# Swapping side chains on a minibinder for an NTF2-related export protein-like target

The target is the NTF2-related export protein-like sequence from Teleopsis dalmanni: MDPALKEQMSHQIADSFTKSYYGAMDKSREKVIDFYMDGFMIDWNEEYFRERETAQDFLLHKTPESEHEITSIMPVVKTTEKVKGITSMSVNAMGNVHYKGLGVKVFYQDFHLVKMGNDWKIYSTILRD

Starting binder: MRRFFELLDVDDIEDAREFFQRLASIAFDIMREYDLPLPTQKEILSKLEEIQRHKARNGKEELYEKAKELLDFVEEKVREQ

A model of the two together, with the target as the first chain:
């Protein structure tokens, strides 16, 4: 794949993914678990979730209502990606998050995404806030 | 207080993405542990964004230098509390 086209596509994928993911986090929290593929890992401030039921409970009931403002999105695609296009990528997002009852914090989140059919799913993520 | 840059085990890090992930994680862990005020958190975030934007041209040595500058800045802010 042409390097310039690969870079353009990676930014489009990252922008679409983060808009959808943080939109769900902020407005449809029950749907967030659907962004995760089987075998996923969440590292949330050094607390780890690898099981879908416990991750869903954490996201729904142990994480406050949020409003995210993303100030930086950076995709990273490995040079070993195949001719047929991008099948996996990393996305770093940084910015501000307002948690109901806690106020505003800065956040950093790294996603490792894998293409599954027509969808991008989270293989792993690291959140710090 | 020990030097925060020592927490970034640079000899075990093999690529720039992993390096940045480790650097960001350390900075955020410190911000949380010492409850740094929001304006300081935003300064640290801005410095991280700057480092990330230069990753394609950063050699390993330049990344170490910028990481040390960031973590020294964070250390200074912790000491000012």
């Amino acid at each position: 794949m042409d390097p310039a086209l690969k870079e353009q596509m990676s930014h489009q994928i990252a922008d679409s993914f983060t808009k959808s993911y943080y939109g769900a986090m902020d407005k449809s929290r029950e749907k967030v678990i659907d962004f995760y593929m089987d075998g996923f890992m969440i590292d949330w401030n050094e607390e780890y979730f690898r099981e879908r039921e416990t991750a869903q409970d954490f996201l729904l009931h142990k994480t406050p209502e949020s409003e995210h403002e993303i100030t930086s999105i950076m995709p990273v695609v490995k040079t070993t990606e195949k001719v047929k296009g991008i099948t996996s990528m990393s996305v770093n997002a940084m910015g501000n998050v307002h948690y109901k009852g806690l106020g505003v914090k800065v956040f950093y989140q790294d996603f490792h995404l894998v293409k599954m059919g027509n969808d991008w799913k989270i293989y792993s993520t690291i959140l710090r806030d | 207080m020990r030097r925060f840059f020592e927490l970034l085990d640079v000899d075990d890090i093999e690529d720039a993405r992993e390096f940045f992930q480790r650097l960001a994680s350390i900075a955020f862990d410190i911000m949380r542990e010492y409850d740094l005020p929001l304006p300081t958190q935003k300064e640290i975030l801005s410095k991280l964004e700057e480092i990330q934007r230069h990753k394609a041209r950063n050699g390993k040595e330049e990344l170490y230098e910028k990481a040390k500058e960031l973590l020294d800045f964070v250390e200074e802010k912790v000491r000012e509390q």

All structures and binding effects here are computed, not measured.

## Phe28Ala

Q: Binder Phe28, on helix 2, lies against target Val106, Phe107, Tyr108, Arg128 and Asp129. What does alanine do in its place?

A: Computed binding goes down sharply, so the starting design remains the reference. Ala28 touches only target Arg128. A methyl group probably leaves empty much of the space the ring fills.

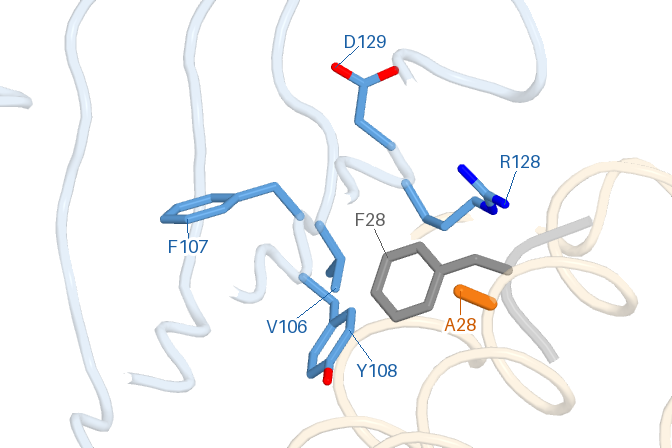
Phe28Ala beside target Val106, Phe107, Tyr108, Arg128 and Asp129, with the old side chain gray, the new one orange and target residues blue. Dashes in these pictures mark polar contacts in a single prediction; a bond that most other predictions lack is treated as absent in the text.

## Arg17Gln/Phe28Tyr/Leu45Phe/Glu49Arg

Q: On binder helix 2, Arg17 touches target Val76 and Ser90 and pairs with Asp110. On helix 3, Leu45 meets target Met94, Gly95 and Val106, while Glu49 hydrogen-bonds to Thr71 and touches Ser72 and Met94. What if these change along with Phe28?

A: Computed binding drops steeply, and the mutant is discarded. It cannot be placed reliably on the target, so its contacts are unknown and no one swap can be blamed.

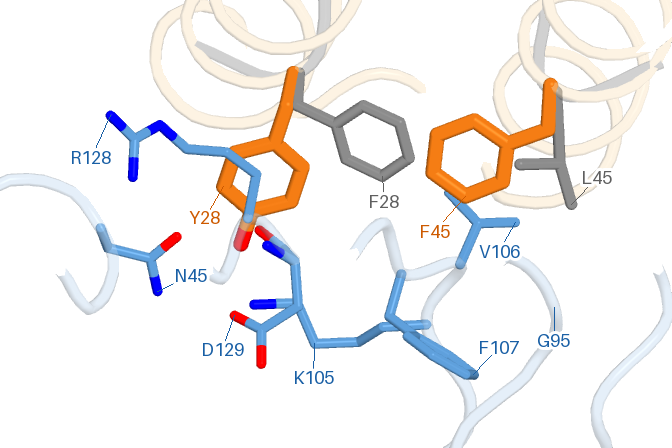
Phe28Tyr and Leu45Phe laid onto the reference pose, near target Gly95, Val106, Phe107 and Arg128.

## Gln52Asn

Q: Binder Gln52, on helix 3, hydrogen-bonds to target Ser72 and rests against Met74 and Met94. How does a shorter amide fare?

A: Computed binding goes up, and this mutant becomes the reference. Asn52 keeps both methionine contacts and hydrogen-bonds to target Asn92 instead. The shorter, less flexible side chain may hold its amide in a better position.

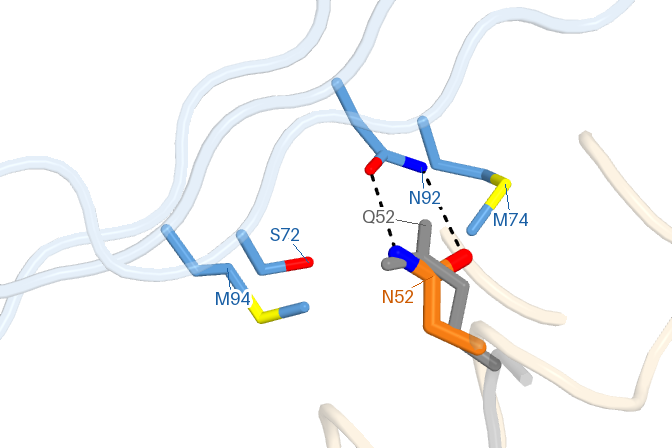
Gln52Asn with target Ser72, Met74, Asn92 and Met94.

## Leu45Trp

Q: Binder Leu45 sits against target Met94, Gly95 and Val106. What happens with tryptophan there?

A: The reference stays, because computed binding goes far down. Trp45 hydrogen-bonds to the backbone of target Phe107 but loses Gly95. Contacts on binder helix 2 also vanish, including the salt bridge from Asp29 to target Arg128. The large ring probably shifts the binder's seating.

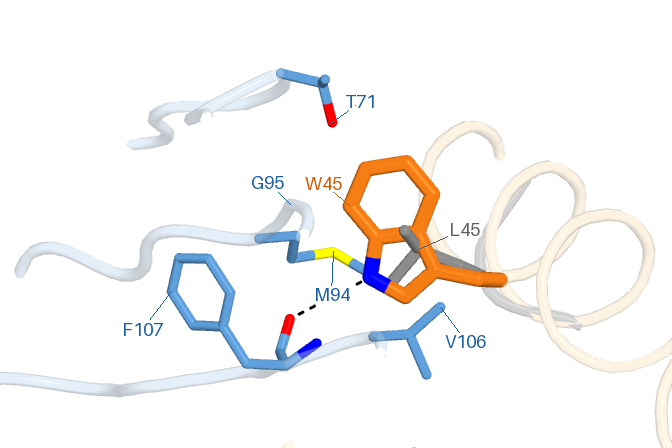
Leu45Trp with target Met94, Gly95, Val106 and Phe107.

## Phe20Tyr/Phe28Gln/Arg32Trp/Arg53Asp

Q: Binder Phe20 touches target Met94 and Tyr108, Arg32 bonds to target Asn45 and Asp129, and Arg53 grazes target Met74. What follows from swapping them together with Phe28?

A: Computed binding falls a long way, and the reference stands. No trustworthy pose emerges. Making both phenylalanine sites more polar while removing the Arg32 bonds could be costly, but the effects cannot be separated.

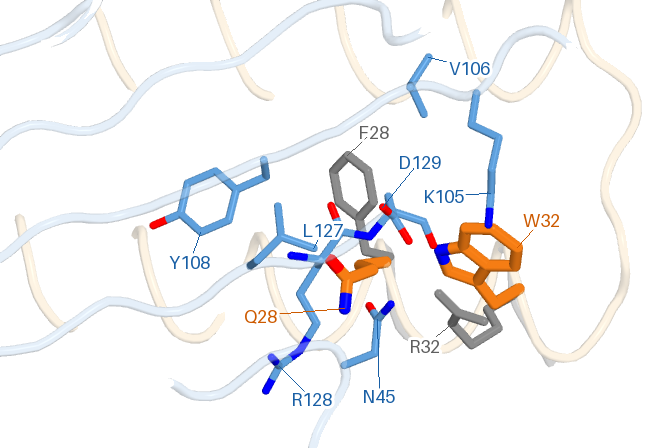
Phe28Gln and Arg32Trp laid onto the reference pose, near target Asn45, Val106, Tyr108, Arg128 and Asp129.

## Arg3Ser/Ser25Ile/Gln41Arg/Asn58Ile

Q: Binder Ser25, on helix 2, only brushes target Ile126 and Arg128, and Gln41, on helix 3, touches target Val106. Binder loop residues Arg3 and Asn58 make no lasting contact. How does this set do?

A: Computed binding goes up, and all four swaps join Asn52 in the reference. Ile25 settles against target Ile126 and Arg128, Arg41 keeps Val106, and the loop positions stay clear. Binder Gln21 trades its contact with target Ile126 for a hydrogen bond to Asp110. Added nonpolar packing at 25 is a plausible contributor, though it is not tested alone.

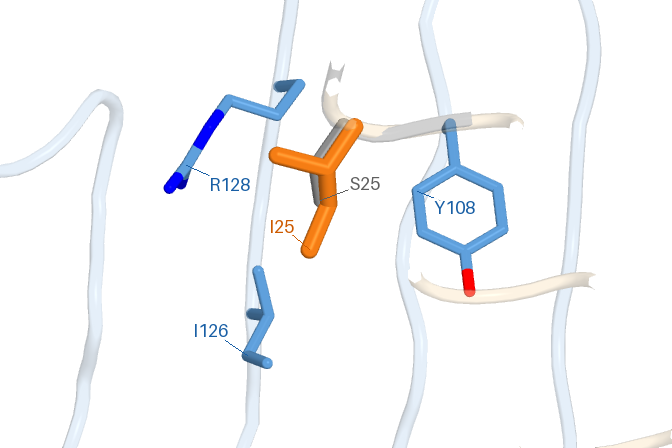
Ser25Ile with target Tyr108, Ile126 and Arg128.

## Glu49Ile

Q: Binder Glu49 hydrogen-bonds to target Thr71 and touches Ser72 and Met94. What does a nonpolar side chain do here?

A: Computed binding holds about level, so Glu49 stays. Ile49 keeps the packing without the hydrogen bond, suggesting that the bond adds little or that nonpolar contact makes up for it.

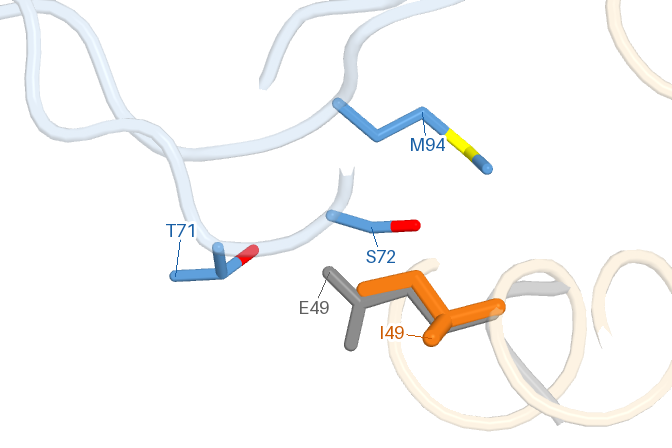
Glu49Ile with target Thr71, Ser72 and Met94.

## Leu45Ile

Q: What if binder Leu45, against target Met94, Gly95 and Val106, becomes its isomer?

A: There is little change in computed binding, and leucine is kept. Ile45 touches the same residues. Size and nonpolar character seem to matter more than where the chain branches.

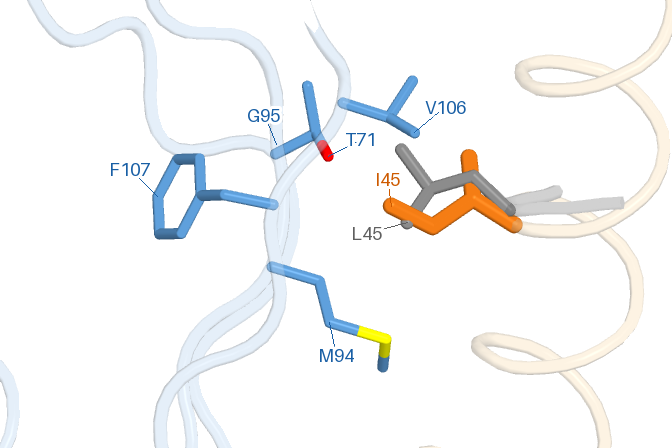
Leu45Ile with target Met94, Gly95 and Val106.

## Leu38Met/Leu45Gln/Glu49Tyr/Lys55Tyr

Q: On binder helix 3, Leu38 touches target Val104, and Lys55 skims target Met74 and Val76. What if they change along with Leu45 and Glu49, which both meet target Met94?

A: Computed binding goes down, leaving the reference in place. Met38 adds target Lys105, Tyr49 loses Thr71, Tyr55 rests on Val76, and Gln45 hydrogen-bonds to the backbone of Gly95 and Phe107. Meanwhile, binder Phe20 loses target Met94. Burying an amide at 45 may cost more than its bonds repay, although the other swaps could be responsible.

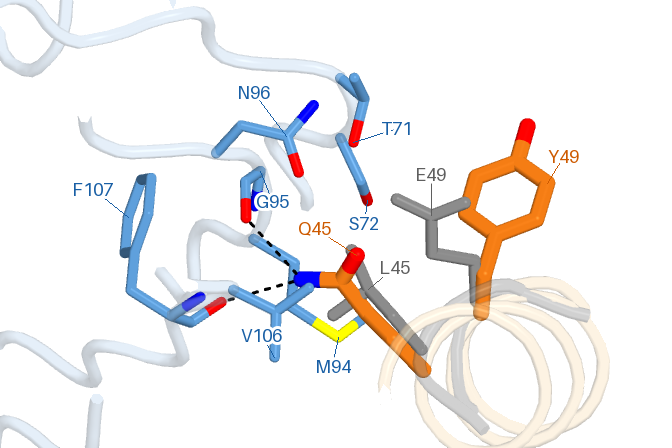
Leu45Gln and Glu49Tyr with target Ser72, Met94, Gly95, Val106 and Phe107.

## Arg17Asp/Gln21Thr/Phe28Met/Glu49Ile

Q: Binder Arg17 now touches only target Val76, and Gln21 bonds to target Asp110. What comes of swapping these, Glu49 beside target Thr71, and Phe28 with its broad contact around target Tyr108?

A: Computed binding hardly moves, and nothing is carried forward. Asp17 forms a salt bridge with target Lys78, while Thr21 and Ile49 give up their predecessors' hydrogen bonds. Met28 keeps the ring's partners except target Asp129, so a long nonpolar chain apparently fills this site too.

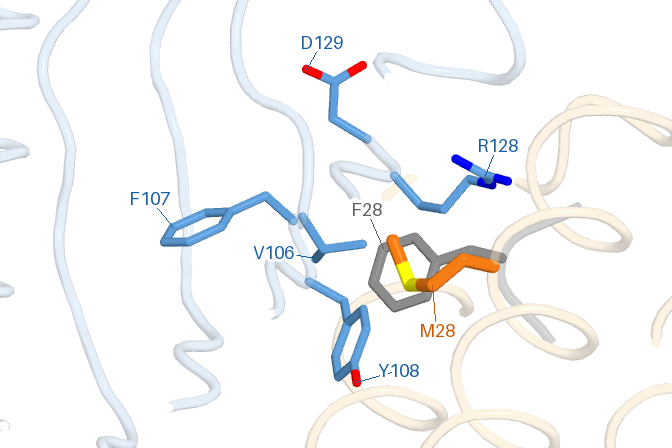
Phe28Met with target Val106, Phe107, Tyr108, Arg128 and Asp129.

## Arg17Phe/Phe20Ile/Ile25Tyr/Leu48Phe

Q: Binder Arg17 meets target Val76, Phe20 meets Met94 and Tyr108, Ile25 meets Ile126 and Arg128, and Leu48 grazes Met94. How does redistributing aromatic rings among them turn out?

A: Computed binding goes down heavily, and the mutant is dropped. Phe17 keeps target Val76, Tyr25 loses Ile126, and Ile20 only brushes Asn92. Phe48 reaches target Met94 and Tyr108, but may be a poor substitute for the ring at 20. No swap is isolated.

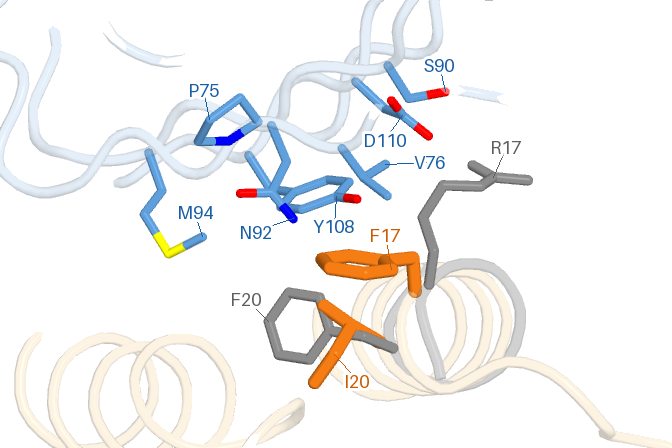
Arg17Phe and Phe20Ile with target Val76, Asn92, Met94 and Tyr108.

## Gln21His/Phe28Leu/Leu38Phe/Glu49Asp

Q: Binder Gln21 and Glu49 bond to target Asp110 and Thr71, respectively, Phe28 spans the patch around target Val106 and Tyr108, and Leu38 touches target Val104. What do these swaps bring?

A: Computed binding is about the same, as the reference continues. Leu28 loses target Val106 and Asp129, but Phe38 extends to Lys105 and Val106. His21 hydrogen-bonds to target Tyr108, and Asp49 to Ser72. Gains and losses may cancel.

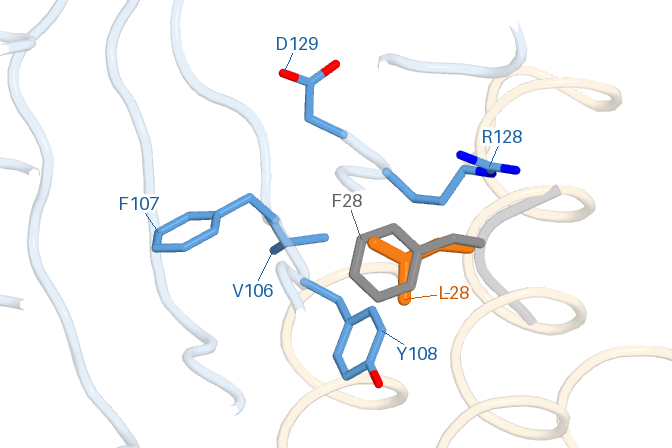
Phe28Leu with target Val106, Phe107, Tyr108, Arg128 and Asp129.

## Phe28His

Q: What if a smaller, polar ring replaces binder Phe28 against target Val106, Phe107, Tyr108, Arg128 and Asp129?

A: Phe28 stays, with computed binding essentially unchanged. His28 retains those partners apart from Asp129. Alongside the alanine, methionine and leucine mutants, this suggests that filling the space matters more than having a benzene ring.

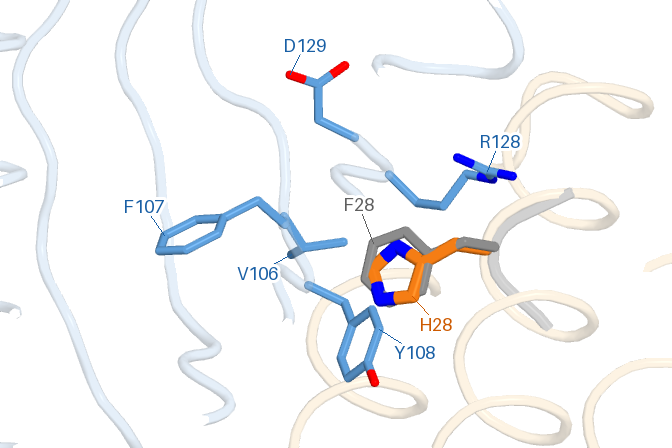
Phe28His with target Val106, Phe107, Tyr108, Arg128 and Asp129.

## Leu38Ile

Q: Binder Leu38 leans on target Val104. How does isoleucine compare?

A: Computed binding stays roughly steady, and the swap is not adopted. Ile38 scarcely reaches target Val104, so that contact probably contributes little.

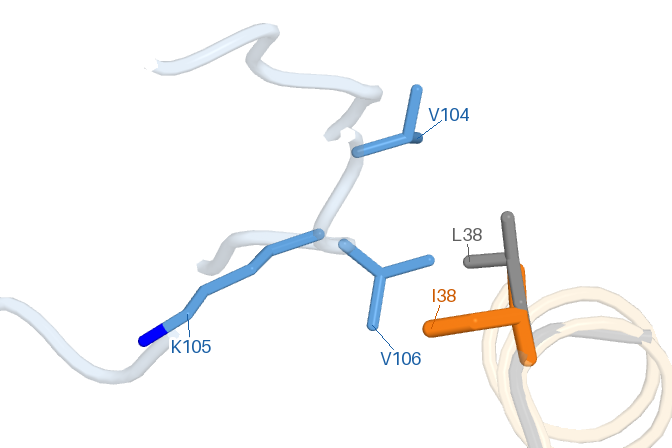
Leu38Ile with target Val104, Lys105 and Val106.

## Ile25Glu/Leu38Gln/Arg41Asp/Arg53Glu

Q: Binder Ile25 touches target Ile126 and Arg128, Leu38 touches Val104, Arg41 touches Val106, and Arg53 grazes Met74. What is the effect of acids and an amide here?

A: Down goes computed binding, by a wide margin, and the reference holds. Glu25 keeps target Ile126 but forms no salt bridge with Arg128. Asp41 still meets target Val106, Gln38 and Glu53 make only glancing contact, and binder Gln21 loses its bond to target Asp110. Unpaired acids against nonpolar side chains are a likely burden, though no single swap can be faulted.

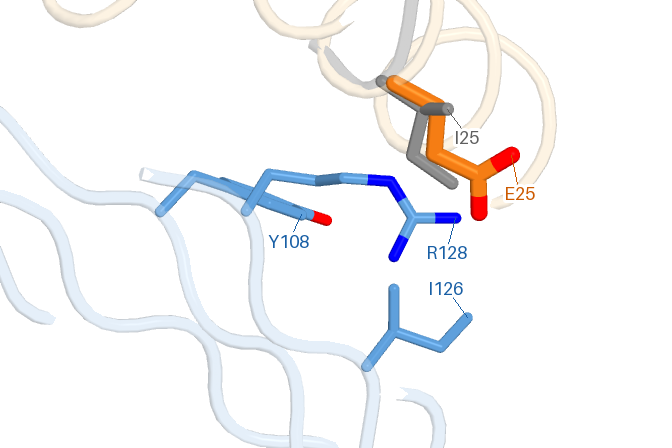
Ile25Glu with target Tyr108, Ile126 and Arg128.

## Arg17Asn/Ile25Val/Leu45Ile/Glu49Ile

Q: Binder Arg17 touches target Val76, Ile25 touches Ile126 and Arg128, Leu45 touches Met94, Gly95 and Val106, and Glu49 bonds to Thr71. How does this combination fare?

A: Computed binding ends up about even, so the reference is retained. Asn17 keeps target Val76, Ile45 loses Gly95, and Ile49 loses Thr71. Val25 loses target Ile126, which binder Gln21 picks up. Positions 25 and 45 remain nonpolar and similar in size, which may explain the tolerance.

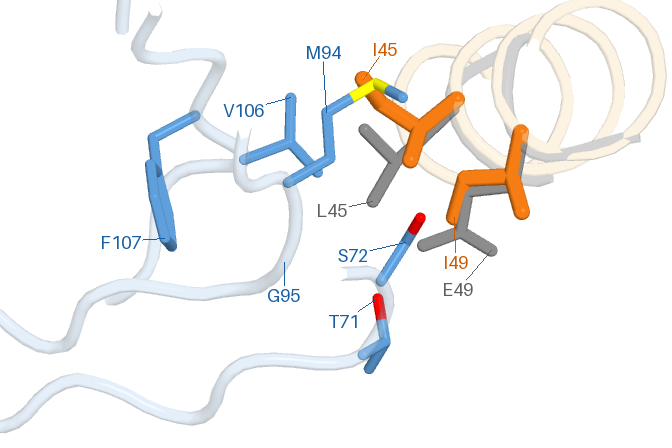
Leu45Ile and Glu49Ile with target Thr71, Ser72, Met94, Gly95 and Val106.

## What this target wants from a binder

The best design carries Arg3Ser/Ser25Ile/Gln41Arg/Gln52Asn/Asn58Ile. Its computed binding is above that of the start, and its interface is predicted with confidence.

Final binder: MRSFFELLDVDDIEDAREFFQRLAIIAFDIMREYDLPLPTRKEILSKLEEINRHKARIGKEELYEKAKELLDFVEEKVREQ

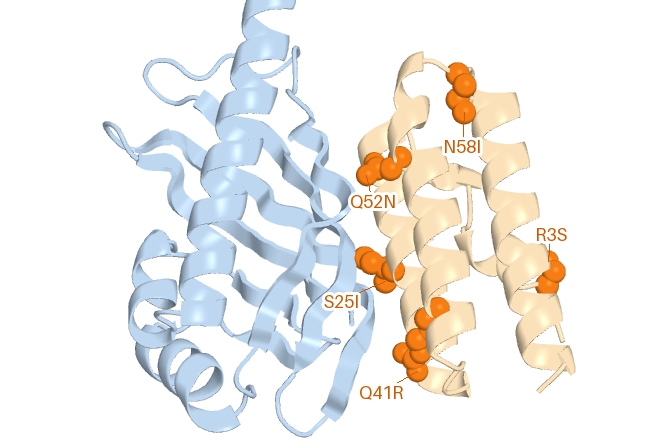
The final complex, with the target pale blue, the binder pale orange and side chains that differ from the start as orange spheres.

The predictions favor binder helices 2 and 3 packed across the target's strands, around target Met94, Val106, Tyr108 and Arg128. Binder position 28 needs enough bulk: phenylalanine or histidine serves, as do methionine and leucine in combined mutants. Position 45 suits leucine or isoleucine. At 52, asparagine reaching target Asn92 is preferred to glutamine.

With less certainty, because the evidence comes from combined swaps, the predictions favor phenylalanine at binder position 20 and a branched nonpolar residue at 25. Binder Asp29 and Arg32 bond to target Arg128 and Asn45, respectively, but are never tested alone. Positions 17, 21, 38 and 49 appear more accommodating.

The clearest things to avoid are alanine at 28 and tryptophan at 45. Glutamine at 45 and acids at 25 and 41 are also suspect. Extra hydrogen bonds do not raise computed binding reliably, particularly when packing elsewhere is lost.